The target was a DUF2267 domain-containing protein from the Parcubacteria group.

Target sequence: MDKELIRKALGANIVEELGLGILPEEQKINMLAAVTELIGVRLMARVHEALPEGDREAFVKSVEGGSPETLFPWLKERGVDFDQLLLEEIAKAKEDLKKRAQAVK

Starting nanobody, numbered sequentially along the chain: QVQLVESGGGLVQAGGSLRLSCAASGRTGFNNLSGWFRQAPGKERESVAAIVWFLGFEHYADSVKGRFTISRDNSKNTVYLQMNSLKPEDTAVYYCAARRLRLTQFPRESEYWGQGTQVTVSS

This is the structural model for those sequences.
């Protein structure tokens, strides 16, 4: 998995990719946290649904205290393409936020 | 309980480089937003850079883009700030902070701050 390539293609600086770069710095950090929680909750739900029922509890505990280095191979072994799901959820979040920005006014 | 300890500050000439480290004494978890802030004498504290451990999302203040890089080492439970092409304007006390993100049904956020490390850039 080429995380650097994925990060470049999808905009690792999500605040800038969503056009929020003009916000005061404090607001940028809060927005990063909020956007990350939105993407993360959606992504965790999709991973959870894609996993066999017997693996779901282990997955949840791994999110709370595990390491990405152990989690990602574990998911791949179980047929979950985390990178693809992440790409999709980032794209959805970008579209959702763009629509909300256009609707304000 | 998480405790954050910064290190790597010091005195450096303009154009030089430093790498700051932020070691966490407790479990930070997969759902961590870590960041660096700085405060120069007589100025308000400002964000410098942030990283989401889970997704690898990074954010940089405009004043440091292209010069500073935030990174993490999960095996050492440590976040780094690589500071290149340093300017006298970068002189400040640098603080590490971490915030636990709500990716599950936790009732509230937890936020932790380090004690700070001095960075002085001479001309």
């Amino acid at each position: 998995m080429d995380k650097e390539l994925i990060r470049k293609a999808l905009g690792a600086n999500i605040v800038e990719e969503l056009g929020l770069g003009i916000l005061p710095e404090e607001q940028k950090i809060n927005m990063l946290a909020a956007v990350t929680e939105l993407i993360g909750v959606r992504l965790m739900a999709r991973v959870h649904e894609a996993l066999p029922e017997g693996d779901r509890e282990a997955f949840v505990k791994s999110v709370e205290g595990g390491s990405p280095e152990t989690l990602f191979p574990w998911l791949k072994e179980r047929g979950v393409d985390f990178d693809q799901l992440l790409l999709e959820e980032i794209a959805k979040a970008k579209e959702d936020l763009k629509k909300r920005a256009q609707a304000v006014k | 309980q998480v405790q954050l300890v910064e290190s790597g500050g010091g005195l450096v000439q303009a154009g030089g480089s430093l790498r700051l480290s932020c070691a966490a004494s407790g479990r930070t978890g997969f759902n961590n937003l870590s960041g660096w802030f700085r405060q120069a004498p007589g100025k308000e504290r400002e964000s410098v850079a942030a990283i989401v451990w889970f997704l690898g999302f990074e954010h940089y203040a405009d004043s440091v883009k292209g010069r500073f890089t935030i990174s993490r080492d999960n095996s050492k439970n440590t976040v780094y700030l690589q500071m290149n092409s340093l300017k006298p304007e970068d002189t400040a006390v640098y603080y590490c902070a971490a915030r636990r993100l709500r990716l599950t049904q936790f009732p509230r956020e937890s936020e932790y701050w380090g004690q700070g490390t001095q960075v002085t850039v001479s001309s």

All structures and outcomes here were computed by comparing predicted complexes, and none was measured.

The first design applied G29F/L33V to CDR1 of the starting nanobody, which served as the template, meaning the best design so far. Binder Gly29 had grazed target Glu64 and Gly65, while binder Leu33 had rested against target Leu32 and Ala33. The pair ranked worse. The variant could not be placed reliably on the target. A ring in place of glycine may have constrained the loop, or valine may have been too short, but the two effects could not be separated.

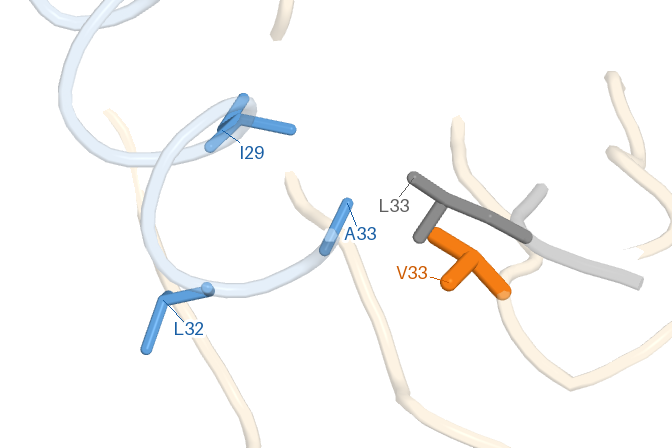
Binder edit L33V is shown near target Ile29, Leu32 and Ala33, with the old side chain gray, the new one orange and target residues blue. These views use one predicted model apiece and draw its polar contacts as dashes; the description keeps to bonds found in a majority of the models.

R99G removed a CDR3 side chain that had made only light contact with target Asn30 and Ala33. Predicted binding was far weaker, and no dependable pose emerged. Such slight contacts did not explain so large a loss. The arginine may have supported the shape of CDR3, or its charge may have suited a target surface bearing several glutamates.

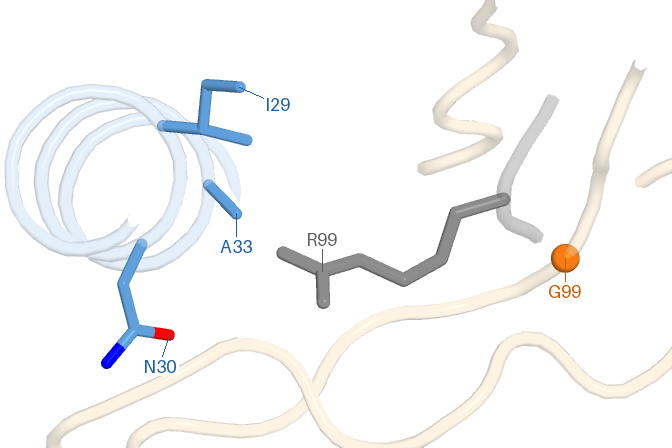
Binder edit R99G is shown with target Ile29, Asn30 and Ala33.

F30Y/L101I/L103I made three conservative substitutions. In CDR1, Phe30 had sat among target Val63, Pro68, Leu71 and Phe72. In CDR3, Leu101 had lain along target Ala33, Thr36 and Glu37, and Leu103 over target Gly40. The result was a poorer predicted binder, with an uncertain position on the target. A hydroxyl in a nonpolar patch could have been costly, as could branching close to the CDR3 backbone, though no single edit could be blamed.

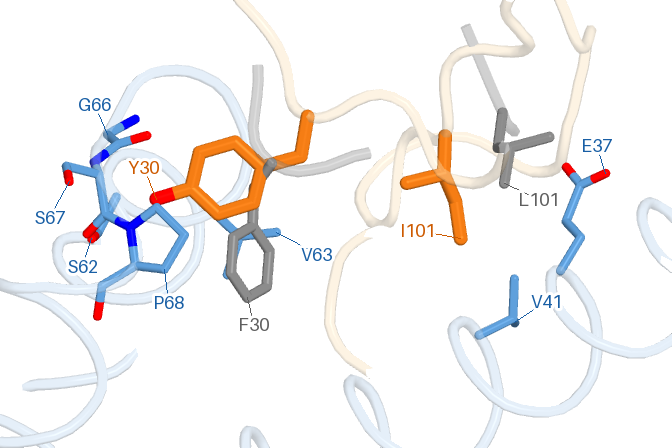
Binder edits F30Y and L101I are shown with target residues including Glu37, Val41, Val63 and Pro68.

N32Y/L103G changed binder Asn32, a CDR1 residue without a consistent target partner, and binder Leu103, which had covered target Gly40. The combination was computed to be unfavorable. It gave no trustworthy pose from which to read contacts. Glycine may have left CDR3 too flexible, but this design alone could not exclude an effect of the tyrosine.

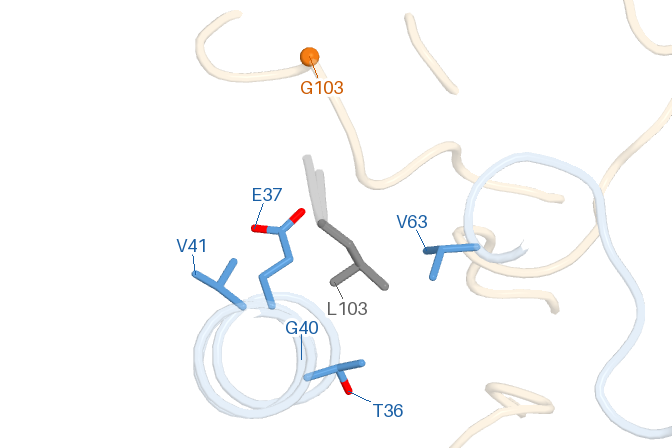
Binder edit L103G is laid onto the earlier pose, beside target Thr36, Glu37, Gly40, Val41 and Val63.

N32Y/Q105P paired the same tyrosine with a proline in CDR3. Neither Asn32 nor Gln105 of the binder had touched the target consistently. This design ranked better and became the template. The new side chains also made no lasting contact, but target Glu64 gained a hydrogen bond from binder Asn31 and a salt bridge from binder Arg100. Binder Asn74 lost its hydrogen bond to target Glu69. The benefit was probably indirect, through loop shape, and could be credited only to the pair.

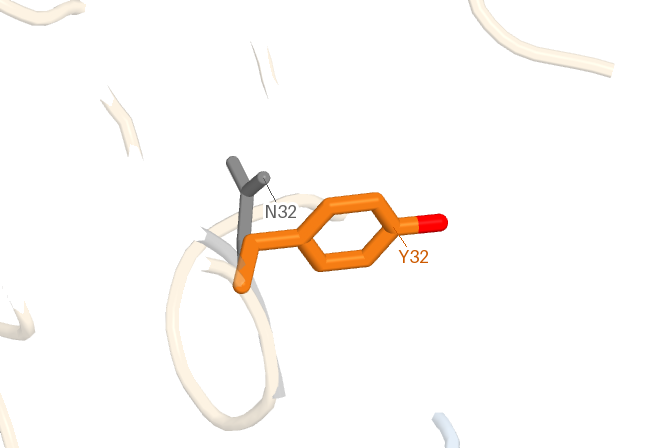
Binder edit N32Y is shown, with no target residue near enough to be drawn.

F30M replaced the CDR1 ring that had contacted target Val63, Pro68, Leu71 and Phe72. Predicted binding was far stronger, and the edit was carried forward. Binder Met30 kept the first three partners and exchanged target Phe72 for the loop residues Gly66 and Ser67. Binder Phe54 now reached target Val63, although binder Asn31 lost its hydrogen bond to target Glu64. A flexible, unbranched nonpolar chain probably fitted this junction of helices and loop more easily than a rigid ring.

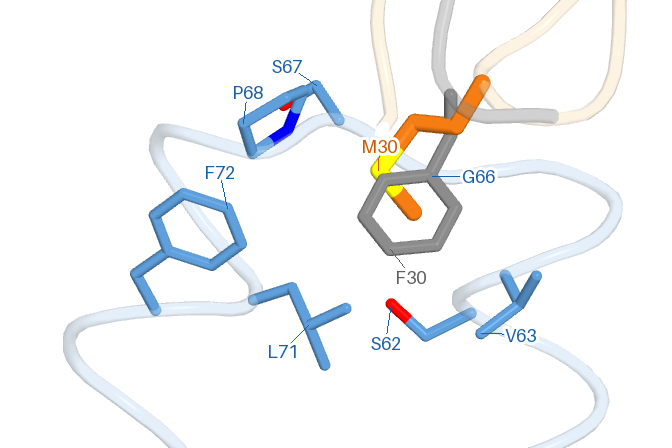
Binder edit F30M is shown among target Ser62, Val63, Gly66, Ser67, Pro68, Leu71 and Phe72.

A50F enlarged a CDR2 alanine that had only brushed target Ile29 and Leu32. The design ranked far worse than the template. The ring pressed against both residues, and binder Phe54 and Leu55 gained contacts too. However, binder Met30, Leu33 and Ser47 lost their packing with target Gly66, Leu32 and Ile29, respectively. With these neighbors and in this pose, the ring seemed to compete for surface that was already occupied.

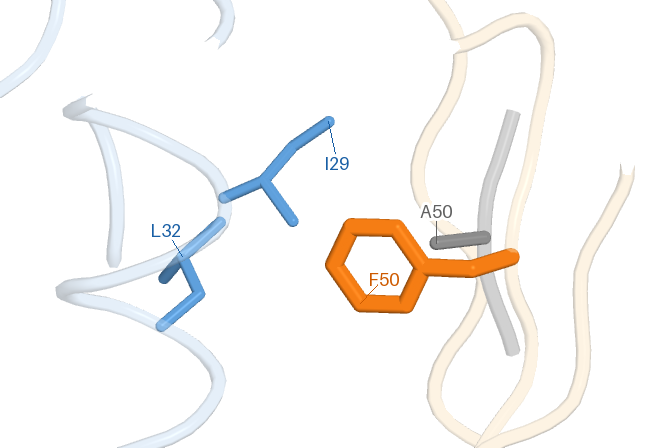
Binder edit A50F is shown beside target Ile29 and Leu32.

F57L/L101Q altered both CDR2 and CDR3. Binder Phe57 had nestled among target Gly11, Ile14, Leu32, Thr36, Ile39 and Ile90, and binder Leu101 against target Ala33, Thr36 and Glu37. This was a much poorer predicted binder. Its Leu57 reached only target Leu10, while its Gln101 stayed against target Glu37 and hydrogen-bonded to target Thr36 and the Ala33 backbone. The new polar bonds apparently did not make up for withdrawing a ring from a largely hydrophobic pocket.

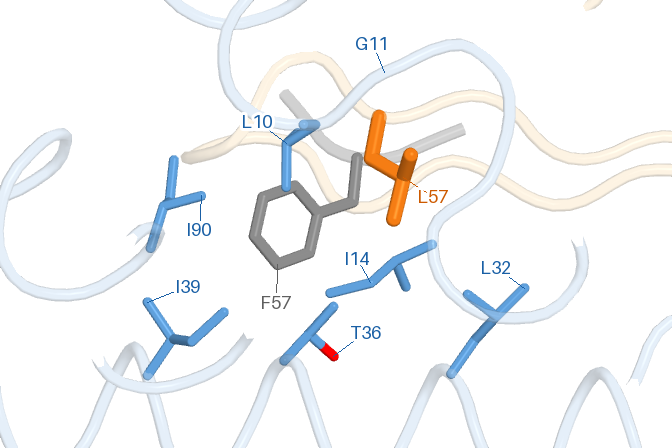
Binder edit F57L is shown with target Leu10, Gly11, Ile14, Leu32, Thr36, Ile39 and Ile90.

In A50F/L101M/R108G, the replaced binder residues were Ala50, at the edge of target Ile29 and Leu32; Leu101, on target Ala33, Thr36 and Glu37; and Arg108, which had no regular partner. Predicted binding weakened. The pose moved, putting binder Phe50 on target Leu32 and Ala33 and binder Met101 on target Glu37 and Met44, with Gly108 still out of contact. Binder Leu33, Phe54 and Leu55 each lost a hydrophobic partner, which may have outweighed the packing gained.

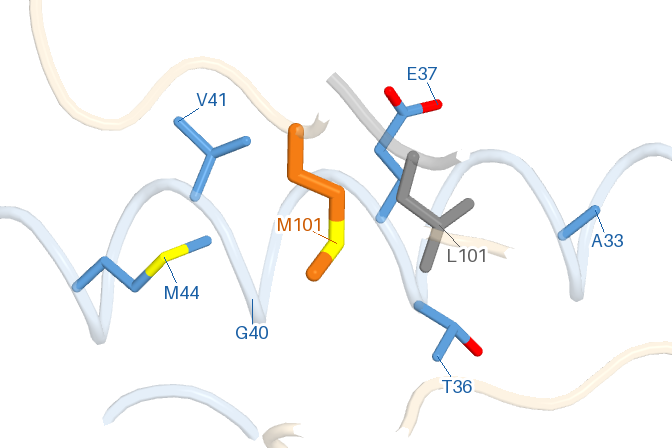
Binder edit L101M is shown with target Ala33, Thr36, Glu37, Gly40, Val41 and Met44.

L33I/F57L/R99M edited all three CDRs. Binder Leu33 had touched target Leu32 and Ala33, binder Phe57 had filled its pocket, and binder Arg99 had hydrogen-bonded to target Asn30 in this template. The set was computed to be strongly unfavorable. Ile33 made no stable contact, Leu57 met only target Leu10 and Leu32, and Met99 skimmed target Ala33. Losing the ring and the arginine were both plausible causes, consistent with earlier designs.

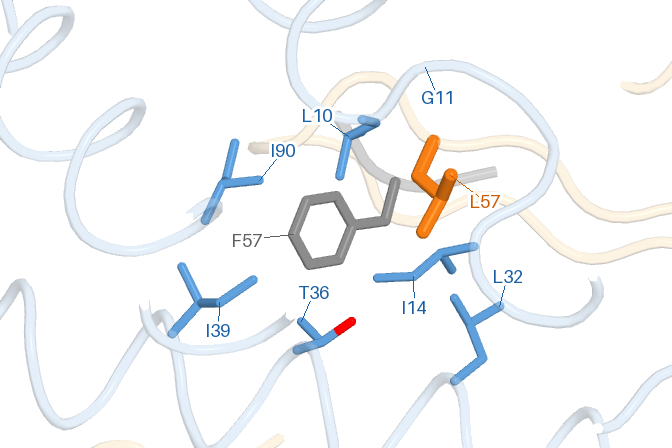
Binder edit F57L is shown among target residues including Leu10, Ile14, Leu32 and Ile39.

F57A/L103S shortened binder Phe57, from the pocket lined by target Ile14, Leu32 and Ile39, and binder Leu103, which by now lay against target Glu37 and Gly40. It ranked far worse, and the modelled complex was too uncertain to interpret. An emptied pocket was the likeliest reason, since both designs with leucine at binder position 57 had also fared badly.

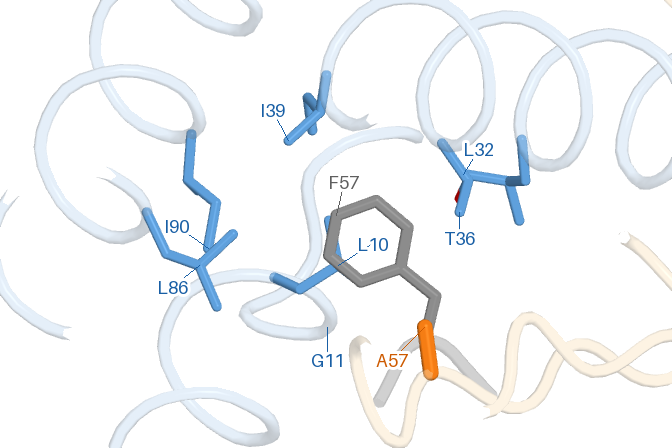
Binder edit F57A is shown with target Leu10, Gly11, Leu32, Thr36, Ile39, Leu86 and Ile90.

L101M, on its own, replaced the CDR3 leucine that had spanned target Ala33, Thr36 and Glu37. It yielded a poorer predicted binder. Methionine again reached along the helix to target Glu37 and Met44, and the pose moved. Binder Asn31 gained target Met44 and Val63, but binder Met30, Leu33 and Phe54 each gave up a contact. Leucine's compact, branched shape probably matched this helix face better, and the edit may have contributed to the earlier A50F/L101M/R108G result.

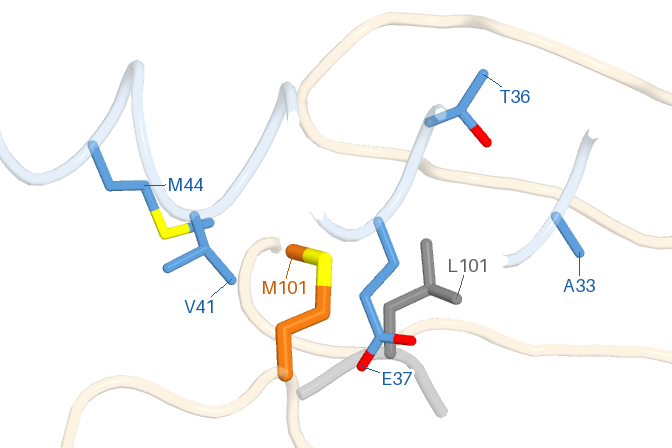
Binder edit L101M is shown beside target Ala33, Thr36, Glu37, Val41 and Met44.

V52Y/R100M/T104H changed binder Val52, which had touched target Thr36; binder Arg100, which had no persistent contact in this template; and binder Thr104, which had hydrogen-bonded to target Glu64. Predicted binding was much weaker. In a displaced pose, Tyr52 covered target Thr36 and Gly40, Met100 found no partner, and His104 only grazed target Val60. Binder Arg99 gained a salt bridge to target Glu37, but binder Phe57 left target Ile14. The tyrosine's bulk or the lost threonine hydrogen bond may have been responsible.

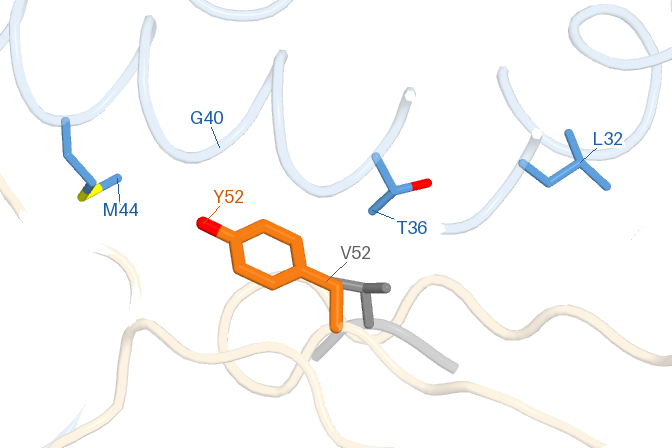
Binder edit V52Y is shown with target Leu32, Thr36, Gly40 and Met44.

L33I/A50F/L103S combined edits across the three CDRs. Binder Leu33 had rested on target Leu32 and Ala33, binder Ala50 had lightly met target Ile29 and Leu32, and binder Leu103 had covered target Glu37 and Gly40. The combination was computed to be favorable and became the template. The nanobody settled differently, with its Phe50 across target Ile29, Leu32 and Ala33, its Ile33 on target Glu37, and its Ser103 just reaching target Leu38 and Val41. Binder Asn31 gained target Met44 and Val63, while binder Leu55 lost target Leu86.

Because A50F alone had ranked far worse, its effect evidently depended on its companions. The ring probably took over the surface vacated by binder Leu33, and the small serine may have eased the move.

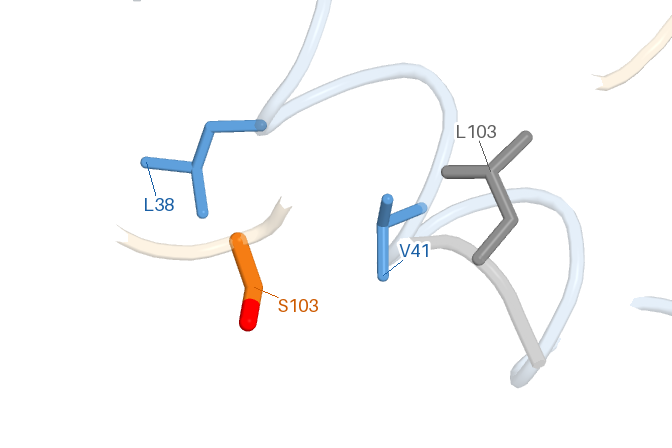
Binder edit L103S is shown near target Leu38 and Val41, with the old binder laid onto the new pose.

R27H/M30A altered two CDR1 residues. Arg27 had lain against target Glu64 and Gly65. Met30 had contacted target Val63, Ser67, Pro68 and Leu71, with a hydrogen bond between its backbone and that of Val63. The design ranked far worse. Ala30 kept the backbone bond but packed only against target Pro68, and His27 had no regular partner. This suggested that the site needed side-chain packing as well as the backbone bond, though the loss could not be divided between the edits.

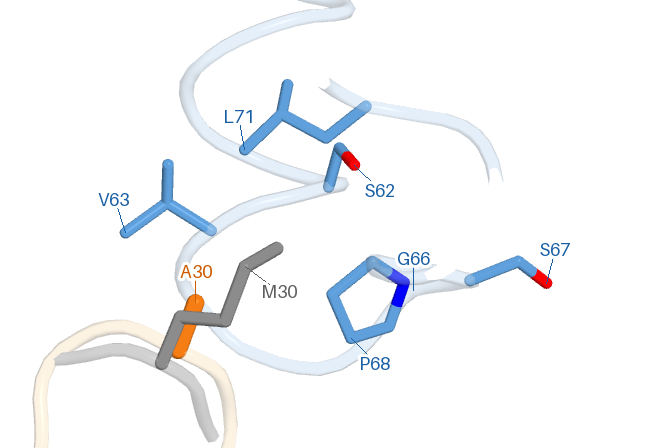
Binder edit M30A is shown with target Ser62, Val63, Gly66, Ser67, Pro68 and Leu71.

G29F, this time alone, replaced the CDR1 glycine that had skirted target Val63 and Glu64. It produced a far poorer predicted binder. The ring found no lasting contact and the pose changed, separating binder Asn31 from target Met44 and binder Ile33 from target Glu37. Glycine probably allowed a loop shape or close approach that phenylalanine could not.

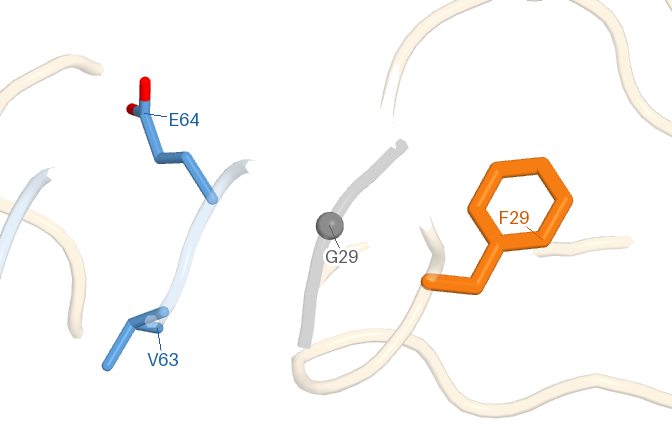
Binder edit G29F is shown beside target Val63 and Glu64.

W53G/F57A/S103L removed two CDR2 rings and restored the CDR3 leucine. Binder Trp53 had leaned on target Ser67 and Pro68, binder Phe57 on target Ile6, Leu10, Leu32 and Thr36, and binder Ser103 had brushed target Leu38 and Val41. Predicted binding was weaker. In an altered pose, Gly53 lost contact, Ala57 reached only target Gly11, and Leu103 met target Gly40 and Val63. The leucine's new packing may have offset part of the cost of losing the rings.

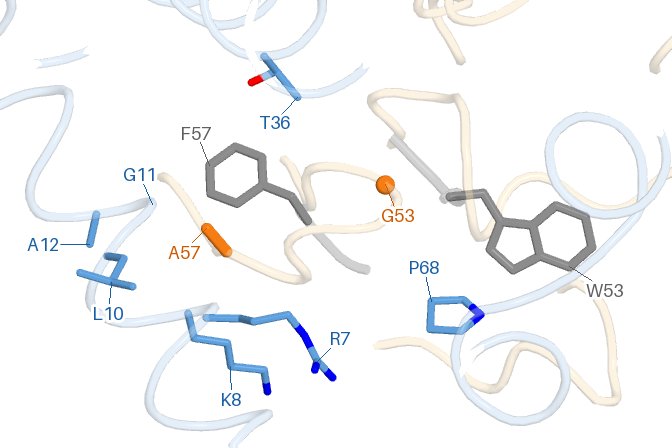
Binder edits F57A and W53G are shown with target residues including Leu10, Gly11, Thr36 and Pro68.

The best design overall carried F30M/N32Y/L33I/A50F/L103S/Q105P. It ranked far better than the starting nanobody, and its interface was predicted with confidence.

Final sequence: QVQLVESGGGLVQAGGSLRLSCAASGRTGMNYISGWFRQAPGKERESVAFIVWFLGFEHYADSVKGRFTISRDNSKNTVYLQMNSLKPEDTAVYYCAARRLRSTPFPRESEYWGQGTQVTVSS

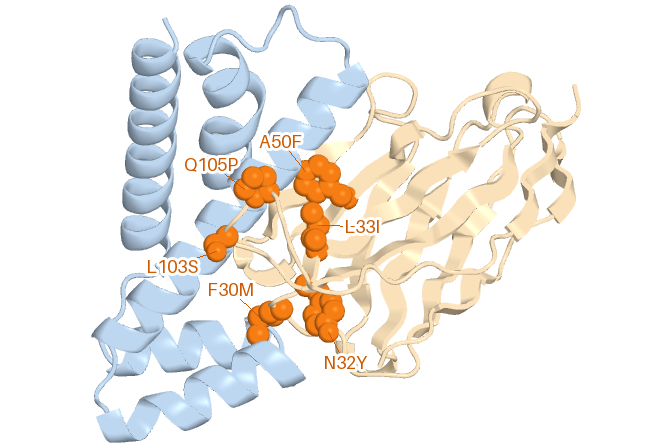
The final complex is shown with the target pale blue, the binder pale orange and the side chains that differ from the start as orange spheres.

The predictions favored a binder that covered the target's nonpolar helix surfaces with side chains of well-matched shape. The clearest single gain was flexible methionine at binder position 30, against target Val63, Pro68 and Leu71. In CDR2, phenylalanine was favored at 57, where every design with a smaller residue ranked worse. Binder Phe54, never edited, lay among target Leu43, Met44, Phe59, Phe72 and Phe82. In CDR3, the preference was for leucine at 101 and arginine at 99, which joined binder Arg102 in salt bridges to target Glu37.

Some edits were favored only as sets: N32Y with Q105P, and phenylalanine at binder position 50 with Ile33 and Ser103. The predictions argued against adding that ring alone, putting a ring in place of binder Gly29, stripping binder Arg99, or trading established hydrophobic packing for new hydrogen bonds.